Q: Which surface of the target does this antibody Fv cover?

A: It covers helices and a neighbouring strand of the bacterial addiction module toxin RelE. The structures and outcomes discussed here are all computed, and no binding has been measured.

Q: The RelE sequence is: MVMYKLDFSGQGKKCLQLLDREIGQRIFDKLKWLIENVGSVEHLQLKGKYSGLYKLKVGAYRVIYEIDHNKKVITVHKIGHRRDIYK

The starting antibody is: VH: QVQLVQSGAEVKKPGSSVKVSCKASGGSIRNYPISWVRQAPGQGLEWMGGIIAFINLDNYAQKFQGRVTITADESTSTAYMELSSLRSEDTAVYYCARASSSSGKPIGPGGAGLEIWGQGTTVTVSS VL: QSALTQPASVSASPGQSITISCTGTSSDVKKLLGVSWYQQHPGKAPKLLIFDVSKRPSGVSHRFSGSKSGNTASLTISGLQAEDEADYYCASALNNTTLVFGTGTKVTVL

Modelled complex:
Amino acid sequence: MVMYKLDFSGQGKKCLQLLDREIGQRIFDKLKWLIENVGSVEHLQLKGKYSGLYKLKVGAYRVIYEIDHNKKVITVHKIGHRRDIYK
Amino acid sequence: QVQLVQSGAEVKKPGSSVKVSCKASGGSIRNYPISWVRQAPGQGLEWMGGIIAFINLDNYAQKFQGRVTITADESTSTAYMELSSLRSEDTAVYYCARASSSSGKPIGPGGAGLEIWGQGTTVTVSS
Amino acid sequence: QSALTQPASVSASPGQSITISCTGTSSDVKKLLGVSWYQQHPGKAPKLLIFDVSKRPSGVSHRFSGSKSGNTASLTISGLQAEDEADYYCASALNNTTLVFGTGTKVTVL
Repeated sequence: MVMYKLDFSGQGKKCLQLLDREIGQRIFDKLKWLIENVGSVEHLQLKGKYSGLYKLKVGAYRVIYEIDHNKKVITVHKIGHRRDIYK
Repeated sequence: QVQLVQSGAEVKKPGSSVKVSCKASGGSIRNYPISWVRQAPGQGLEWMGGIIAFINLDNYAQKFQGRVTITADESTSTAYMELSSLRSEDTAVYYCARASSSSGKPIGPGGAGLEIWGQGTTVTVSS
Repeated sequence: QSALTQPASVSASPGQSITISCTGTSSDVKKLLGVSWYQQHPGKAPKLLIFDVSKRPSGVSHRFSGSKSGNTASLTISGLQAEDEADYYCASALNNTTLVFGTGTKVTVL
């Protein structure tokens, strides 16, 4: 079992700071699950502007992330409501 | 039960840096927020910043941004706080403190409910 | 100064109840969503009394209770005892990654 580490870009950290506490906690819990299950998760790939990145669904919210399999790091780039995040 | 043991007192000159350690015994620091809090003589408590080592998430109070670095070494169960460009007003007792699962679920290093405290480290900055 | 204001001191006789307020500035009202309270005796590290506004950690007396209304949190100490003489601090998460402490309150038991 390979342990991945989580990292946040400057924008990703800013997004986390601005979330409602309850939504932020749900996203944090799901991110913890993600890094513990990287090999078994079907990572949902994004297209267009975000090509090469992935999305994680947390209720009505989305986390846009990057995977570096060599360094075993997942980097969170953006968090937001599905209605707004791809703009 | 988890205890936090801090490094010893330090006397420093203005312009230098200090690095205080905070070692957890009886448990891990990996999954819990570790905060650094200081208290100048006769003054109140002041949150400096914190870290969750498992997810490499650190953050700092605006007042200390650019001067403080908080890190963790999971292999030794030790957190560190380094404060640079020291001034006389940085003279204080510096505490590390750990949140616990029973104090709510703080998302990041600024979560409330600091349940376990180190003994404090006195840092004196004098010319 | 601190975004959380507390009275500088409060005093009462043994057996009485006291309440310590912790008031956020109007621009920071949301920042009281995760209020905690700490007791500090001279020369000692702080001790957590209340977290998440009103919850007590295991081992903390039921004489300590917390509440919140608007941008003001309150700590109530009922049945005041000599050992309750200490400094008391509130703290709140201002956002998901930032904490701030209140200005502190000296409690004197007469």

How are the residues identified?

A: Numbering is sequential along each chain. Antibody residues are labelled heavy or light, and all others belong to RelE. Each step is compared with the parent sequence, the best design so far.

Q: The first step is heavy Lys105Arg, in CDR-H3, where the lysine only grazes Gln25 and Asp29. Is it correct to say that this variant outperforms the parent sequence?

A: No, predicted performance is on par, so the lysine stays. The arginine forms a salt bridge with Asp29 and a hydrogen bond from its backbone to Gln25. These contacts may barely repay the cost of displacing water.

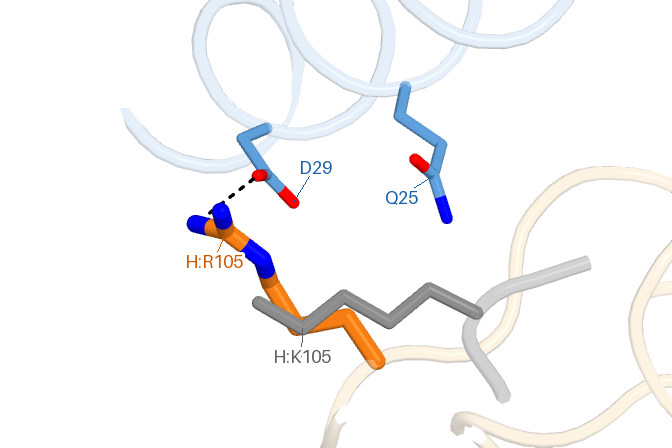
Heavy Lys105Arg is shown with RelE Gln25 and Asp29, the old side chain in gray, the new in orange and target residues in blue. Dashes in these pictures mark polar contacts in a single prediction; the text follows the consensus of the predictions, so the two can differ.

Q: Heavy Ile55, in CDR-H2, rests against Leu6 and Phe28. What does Ile55Met do to complex formation?

A: Complex formation is predicted to be strongly favoured, and this becomes the parent sequence. Methionine keeps those partners and also reaches Phe8. Heavy Ile52 leaves Phe28, but heavy Arg30 engages Met3 and Tyr4, and heavy Phe54 makes a backbone-to-backbone hydrogen bond with Leu6. A flexible, unbranched side chain probably lets the loop settle against the target's strand.

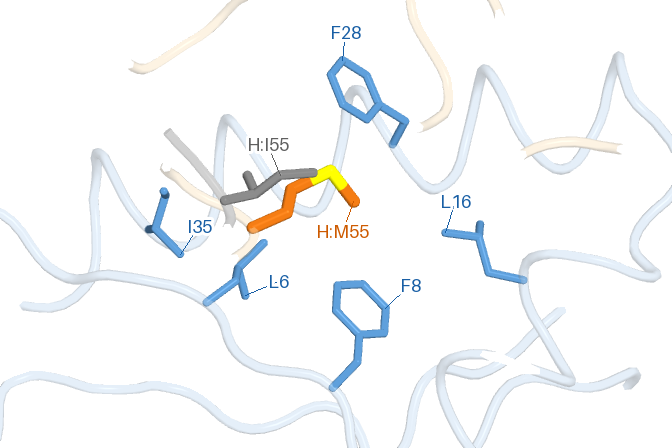
Heavy Ile55Met is shown with RelE Leu6, Phe8 and Phe28.

Q: Heavy Lys105 now lies against Gln25, hydrogen bonding to it through its backbone. True or false: Lys105Tyr changes binding very little.

A: False; predicted binding deteriorates. Tyrosine loses Gln25 and only brushes Arg21. Light Asp52 gains a salt bridge with Arg21, but heavy Ile107 loses its contact there and heavy Asn59 leaves Lys13. Since arginine is tolerated, a flexible, positive side chain seems to suit this spot near Asp29.

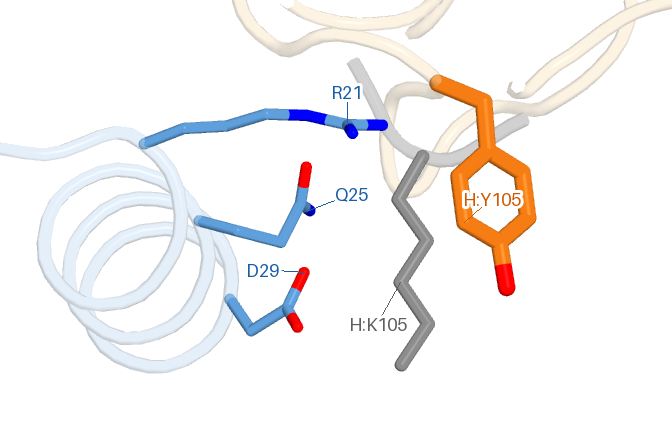
Heavy Lys105Tyr is shown with RelE Arg21, Gln25 and Asp29.

Q: Besides its backbone bond to Leu6, heavy Phe54 nestles among Leu6, Phe28, Lys32 and Ile35. Does Phe54Asp gain or lose affinity?

A: It loses affinity in the model. Aspartate hardly reaches Leu6, Lys32 or Ile35, and both the Phe28 contact and the backbone bond disappear, as does heavy Arg30's bond to Tyr4. A small, charged group presumably cannot fill this largely hydrophobic patch.

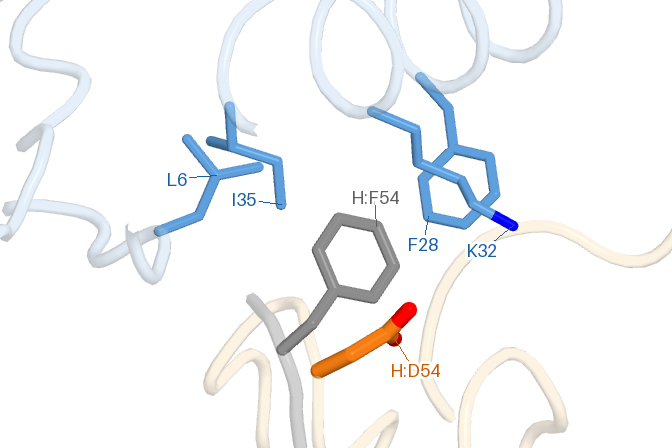
Heavy Phe54Asp is shown with RelE Leu6, Phe28, Lys32 and Ile35.

Q: Heavy Asn56 hydrogen bonds to Asp7. Is Asn56Lys bad news for binding?

A: Yes, predicted binding suffers. Lysine lies against Asp7 with neither a hydrogen bond nor a salt bridge. Asparagine's length and geometry appear to matter more than an opposite charge.

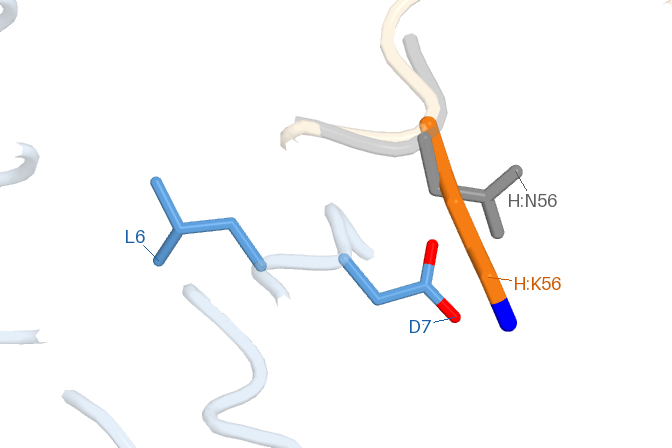
Heavy Asn56Lys is shown with RelE Leu6 and Asp7.

Q: Is heavy Asn56Glu, replacing that same partner of Asp7, deleterious?

A: Yes, it is predicted to be highly deleterious. Glutamate loses Asp7 and merely skims Lys5 and Leu6. It cannot donate the hydrogen bond, and Asp7 probably repels it.

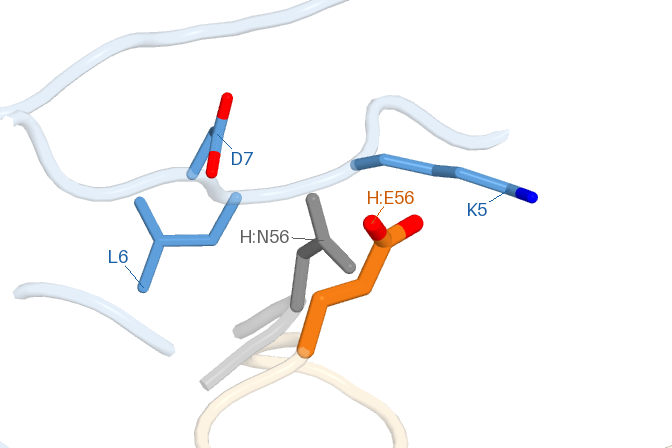
Heavy Asn56Glu is shown with RelE Lys5, Leu6 and Asp7.

Q: Heavy Asn56Asp keeps the shape of the residue that bonds to Asp7. Is it correct to say that it outperforms the parent sequence?

A: No, it is predicted to underperform by a wide margin. The aspartate puts one negative charge close to another at Asp7. Taken together, these variants suggest that the position needs a short hydrogen bond donor, so asparagine stays.

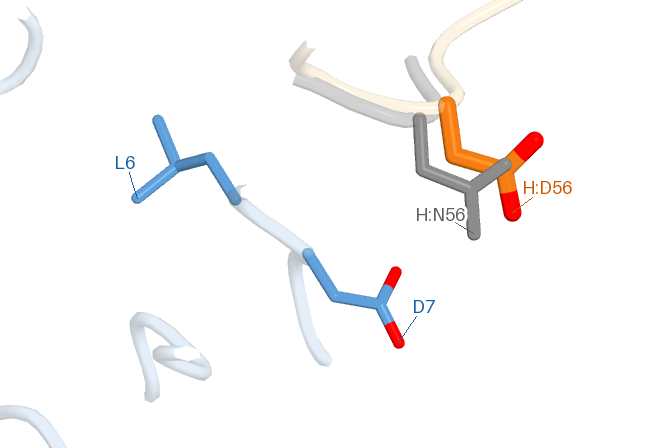
Heavy Asn56Asp is shown with RelE Leu6 and Asp7.

Q: Heavy Met55 touches Leu6, Phe8 and Phe28. What does Met55Phe do to complex formation?

A: It is predicted to leave complex formation about the same, and methionine stays. The ring keeps Leu6 and Phe28 but exchanges Phe8 for Lys32. Heavy Arg30's contacts and heavy Phe54's backbone bond are lost, while heavy Leu57 reaches Phe28, heavy Asp58 forms a salt bridge with Lys13, and light Asn96 meets Leu16. The gains and losses may cancel.

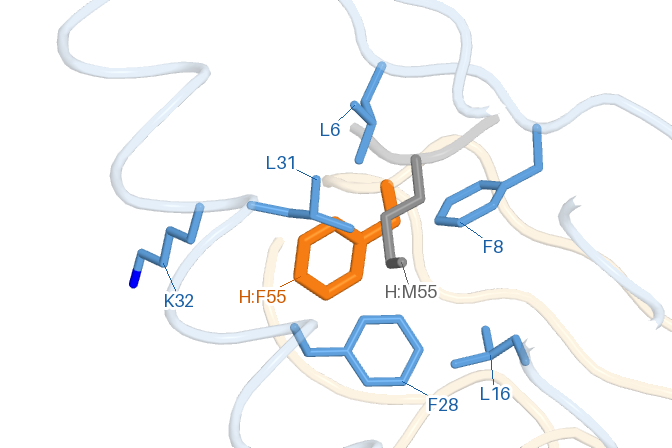
Heavy Met55Phe is shown with RelE Leu6, Phe8, Phe28 and Lys32.

Q: The backbone of heavy Gly111, in CDR-H3, hydrogen bonds to Arg21. True or false: Gly111Asp changes binding very little.

A: True, according to the prediction, so glycine is kept. Aspartate loses that bond and makes only glancing contact with Arg21, while heavy Lys105 comes against Asp29. General attraction to the arginine might offset the loss, but no salt bridge forms.

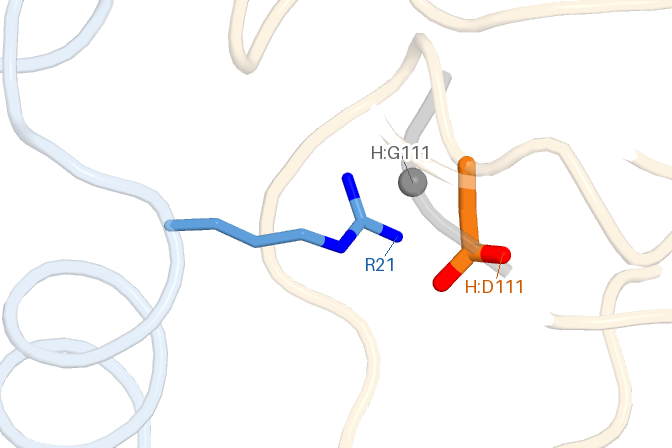
Heavy Gly111Asp is shown with RelE Arg21.

Q: Heavy Leu57 sits against Phe8 and Lys13. Does Leu57Arg gain or lose affinity?

A: It loses a great deal of predicted affinity. The model finds no reliable placement for this variant, so its contacts are unknown. Plausibly, a long, positive side chain fits poorly between an aromatic ring and a lysine.

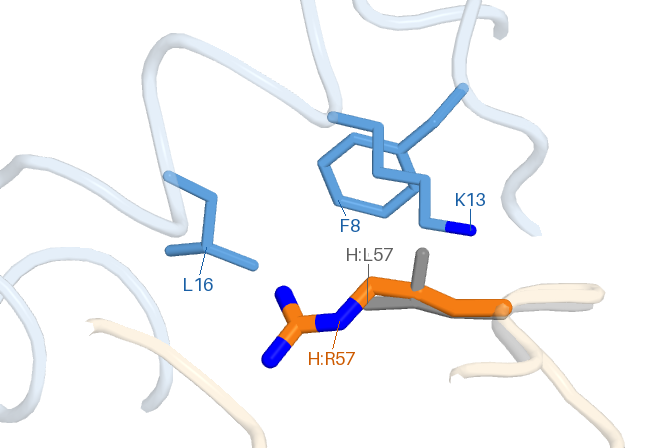
Heavy Leu57Arg, laid onto the parent sequence's pose, is shown with RelE Phe8, Lys13 and Leu16.

Q: Heavy Arg30, in CDR-H1, leans on Met3 and hydrogen bonds to the backbone of Tyr4. Is Arg30Ile bad news?

A: Yes, binding is expected to suffer. Isoleucine makes no lasting contact with RelE, and heavy Phe54's backbone bond to Leu6 goes too. It probably lacks the reach, and its side chain cannot donate a hydrogen bond.

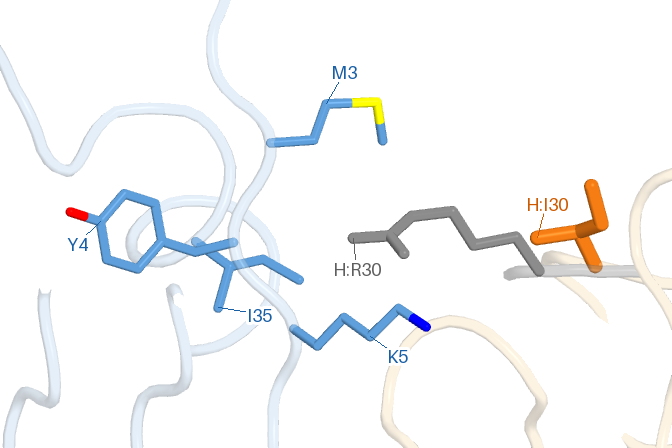
Heavy Arg30Ile is shown with RelE Met3 and Tyr4.

Q: Heavy Asp58 hydrogen bonds to Lys13 through its backbone. Is Asp58Asn deleterious?

A: Yes, it is predicted to be deleterious. The backbone bond survives and heavy Pro106 gains one to Gln25, while light Leu33 loses Arg21. The local contacts do not explain the result. The negative charge may help, since the aspartate forms a salt bridge with Lys13 in the starting design and several variants.

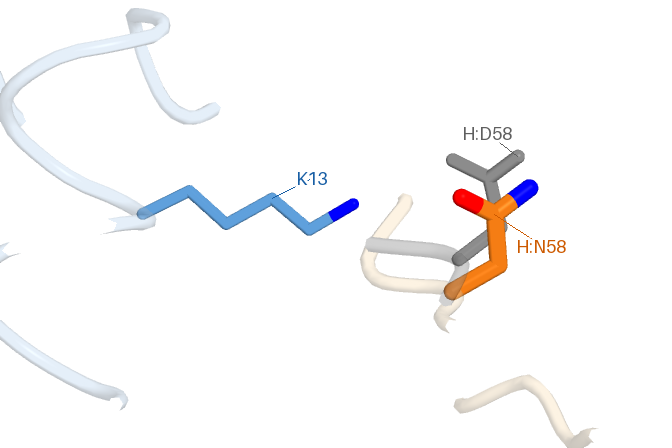
Heavy Asp58Asn is shown with RelE Lys13.

Q: Heavy Arg30Ser puts a small polar residue where arginine meets Met3 and Tyr4. Is it correct to say that it outperforms the parent sequence?

A: No, it underperforms in the prediction. Like isoleucine, serine has no consistent contact with RelE. Polarity alone seems insufficient without the length to span the gap.

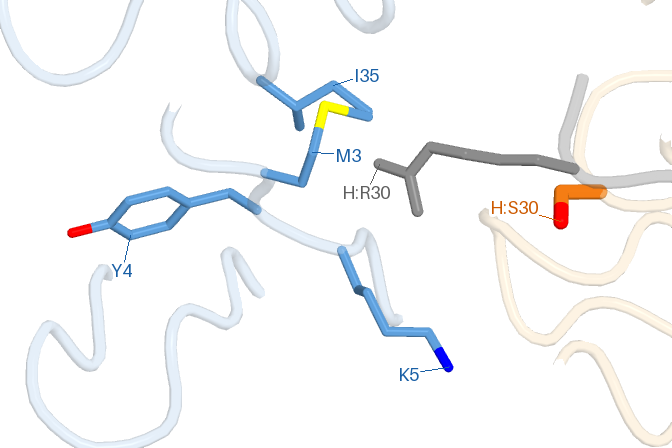
Heavy Arg30Ser is shown with RelE Met3 and Tyr4.

Q: Light Thr97, in CDR-L3, touches Gln17 and hydrogen bonds to it. What does Thr97Leu do to complex formation?

A: Complex formation is predicted to be favoured, and the mutation joins the parent sequence. Leucine gives up the hydrogen bond but lies against both Gln17 and Lys13. Covering the nonpolar stems of these side chains likely outweighs that loss, along with the loss of heavy Arg30's bond to Tyr4 and heavy Pro106's contact with Phe28.

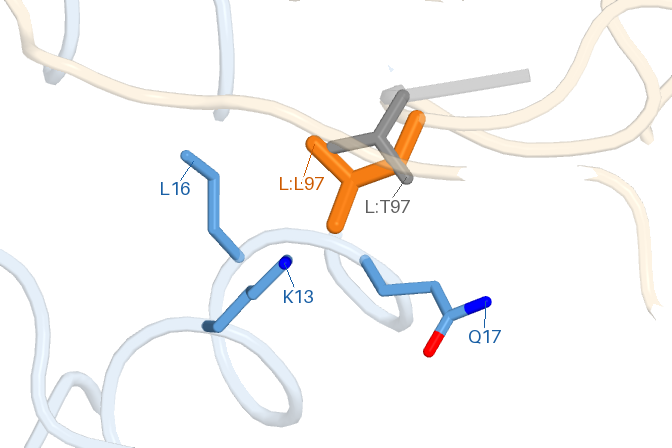
Light Thr97Leu is shown with RelE Lys13, Leu16 and Gln17.

Q: Heavy Asn31, in CDR-H1, scarcely reaches Lys32. True or false: Asn31Tyr changes binding very little.

A: False; predicted binding improves, and this mutation is also carried forward. Tyrosine lies along Lys32 and Glu36 and hydrogen bonds to Glu36. Heavy Arg30 regains its bond to Tyr4, and light Leu97 now reaches Leu16. The long ring with its polar tip probably bridges a gap that asparagine leaves open.

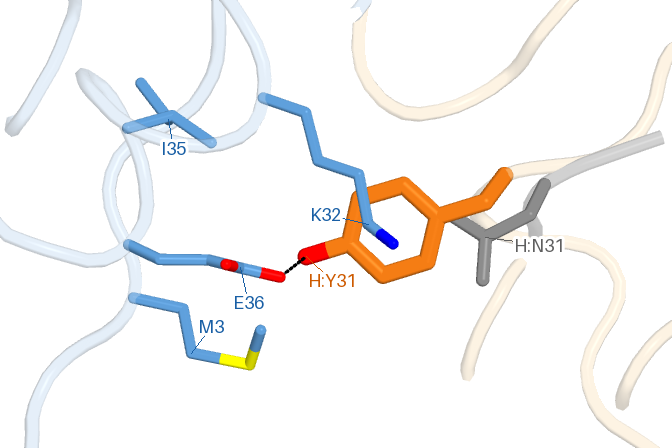
Heavy Asn31Tyr is shown with RelE Lys32 and Glu36.

Q: In this parent sequence, heavy Met55 contacts Phe8 and Phe28. Does Met55Phe gain or lose affinity here?

A: It loses predicted affinity. The ring meets Leu6, Phe28 and Leu31 but misses Phe8. As before, heavy Arg30's contacts and heavy Phe54's backbone bond vanish while others appear, including heavy Asp58's salt bridge with Lys13. The contacts do not clearly explain why the trade is even earlier and costly now, though a mutation's effect can depend on the surrounding sequence.

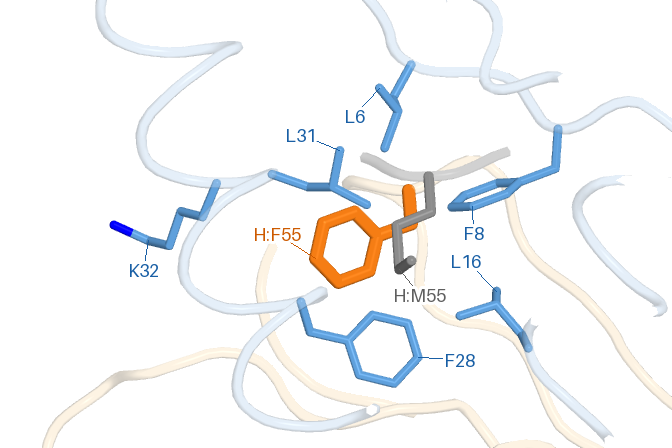
Heavy Met55Phe is shown with RelE Leu6, Phe8, Phe28 and Leu31.

Q: Heavy Phe54 still sits among Leu6, Phe28, Lys32 and Ile35, with its backbone bonded to Leu6. Is Phe54Ile bad news?

A: Yes, modelled binding suffers. Isoleucine keeps only Ile35 and loses the backbone bond. With aspartate also falling short, the site seems to need a broad ring as well as hydrophobicity.

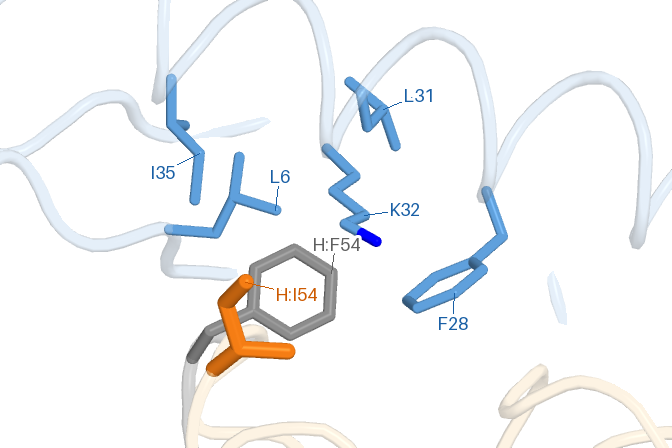
Heavy Phe54Ile is shown with RelE Leu6, Phe28, Lys32 and Ile35.

Q: Which design is best overall?

A: The one carrying heavy Ile55Met, light Thr97Leu and heavy Asn31Tyr. It is predicted to bind far better than the starting antibody, and its interface is modelled with confidence.

Its sequence is: VH: QVQLVQSGAEVKKPGSSVKVSCKASGGSIRYYPISWVRQAPGQGLEWMGGIIAFMNLDNYAQKFQGRVTITADESTSTAYMELSSLRSEDTAVYYCARASSSSGKPIGPGGAGLEIWGQGTTVTVSS VL: QSALTQPASVSASPGQSITISCTGTSSDVKKLLGVSWYQQHPGKAPKLLIFDVSKRPSGVSHRFSGSKSGNTASLTISGLQAEDEADYYCASALNNLTLVFGTGTKVTVL

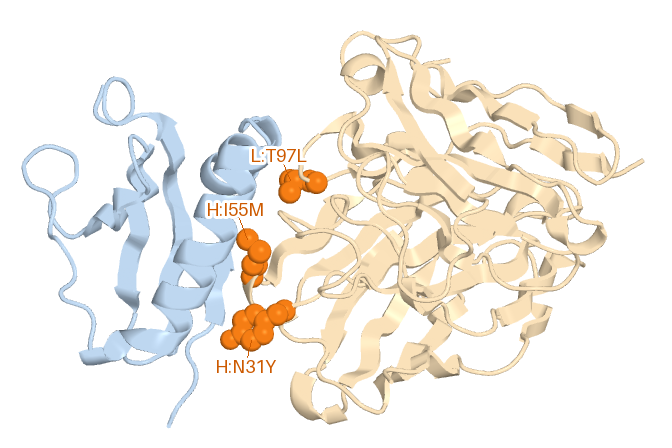
The final complex is shown with RelE in pale blue, the antibody in pale orange and the side chains that differ from the start as orange spheres.

Q: What does RelE want from a binder?

A: The predictions favour a CDR-H2 fitted closely to the hydrophobic patch around Leu6, Phe8, Phe28 and Ile35. That means an aromatic ring at heavy 54, flexible methionine at heavy 55 and leucine at heavy 57. Beside them, they favour asparagine at heavy 56 for Asp7 and aspartate at heavy 58 near Lys13.

Around that core, they favour side chains with reach: arginine at heavy 30 for the Tyr4 backbone, tyrosine at heavy 31 for Lys32 and Glu36, and leucine at light 97 across Lys13, Leu16 and Gln17. Heavy 105 accepts lysine or arginine. Heavy Ile107 and light Asn96 also hold the region around Leu16, though neither is varied.

Above all, the predictions argue against a negative charge at heavy 56 and arginine at heavy 57. They also disfavour smaller residues at heavy 30 or 54, and tyrosine at heavy 105. Placing an opposite charge next to Asp7 or Arg21 brings no predicted gain in these steps.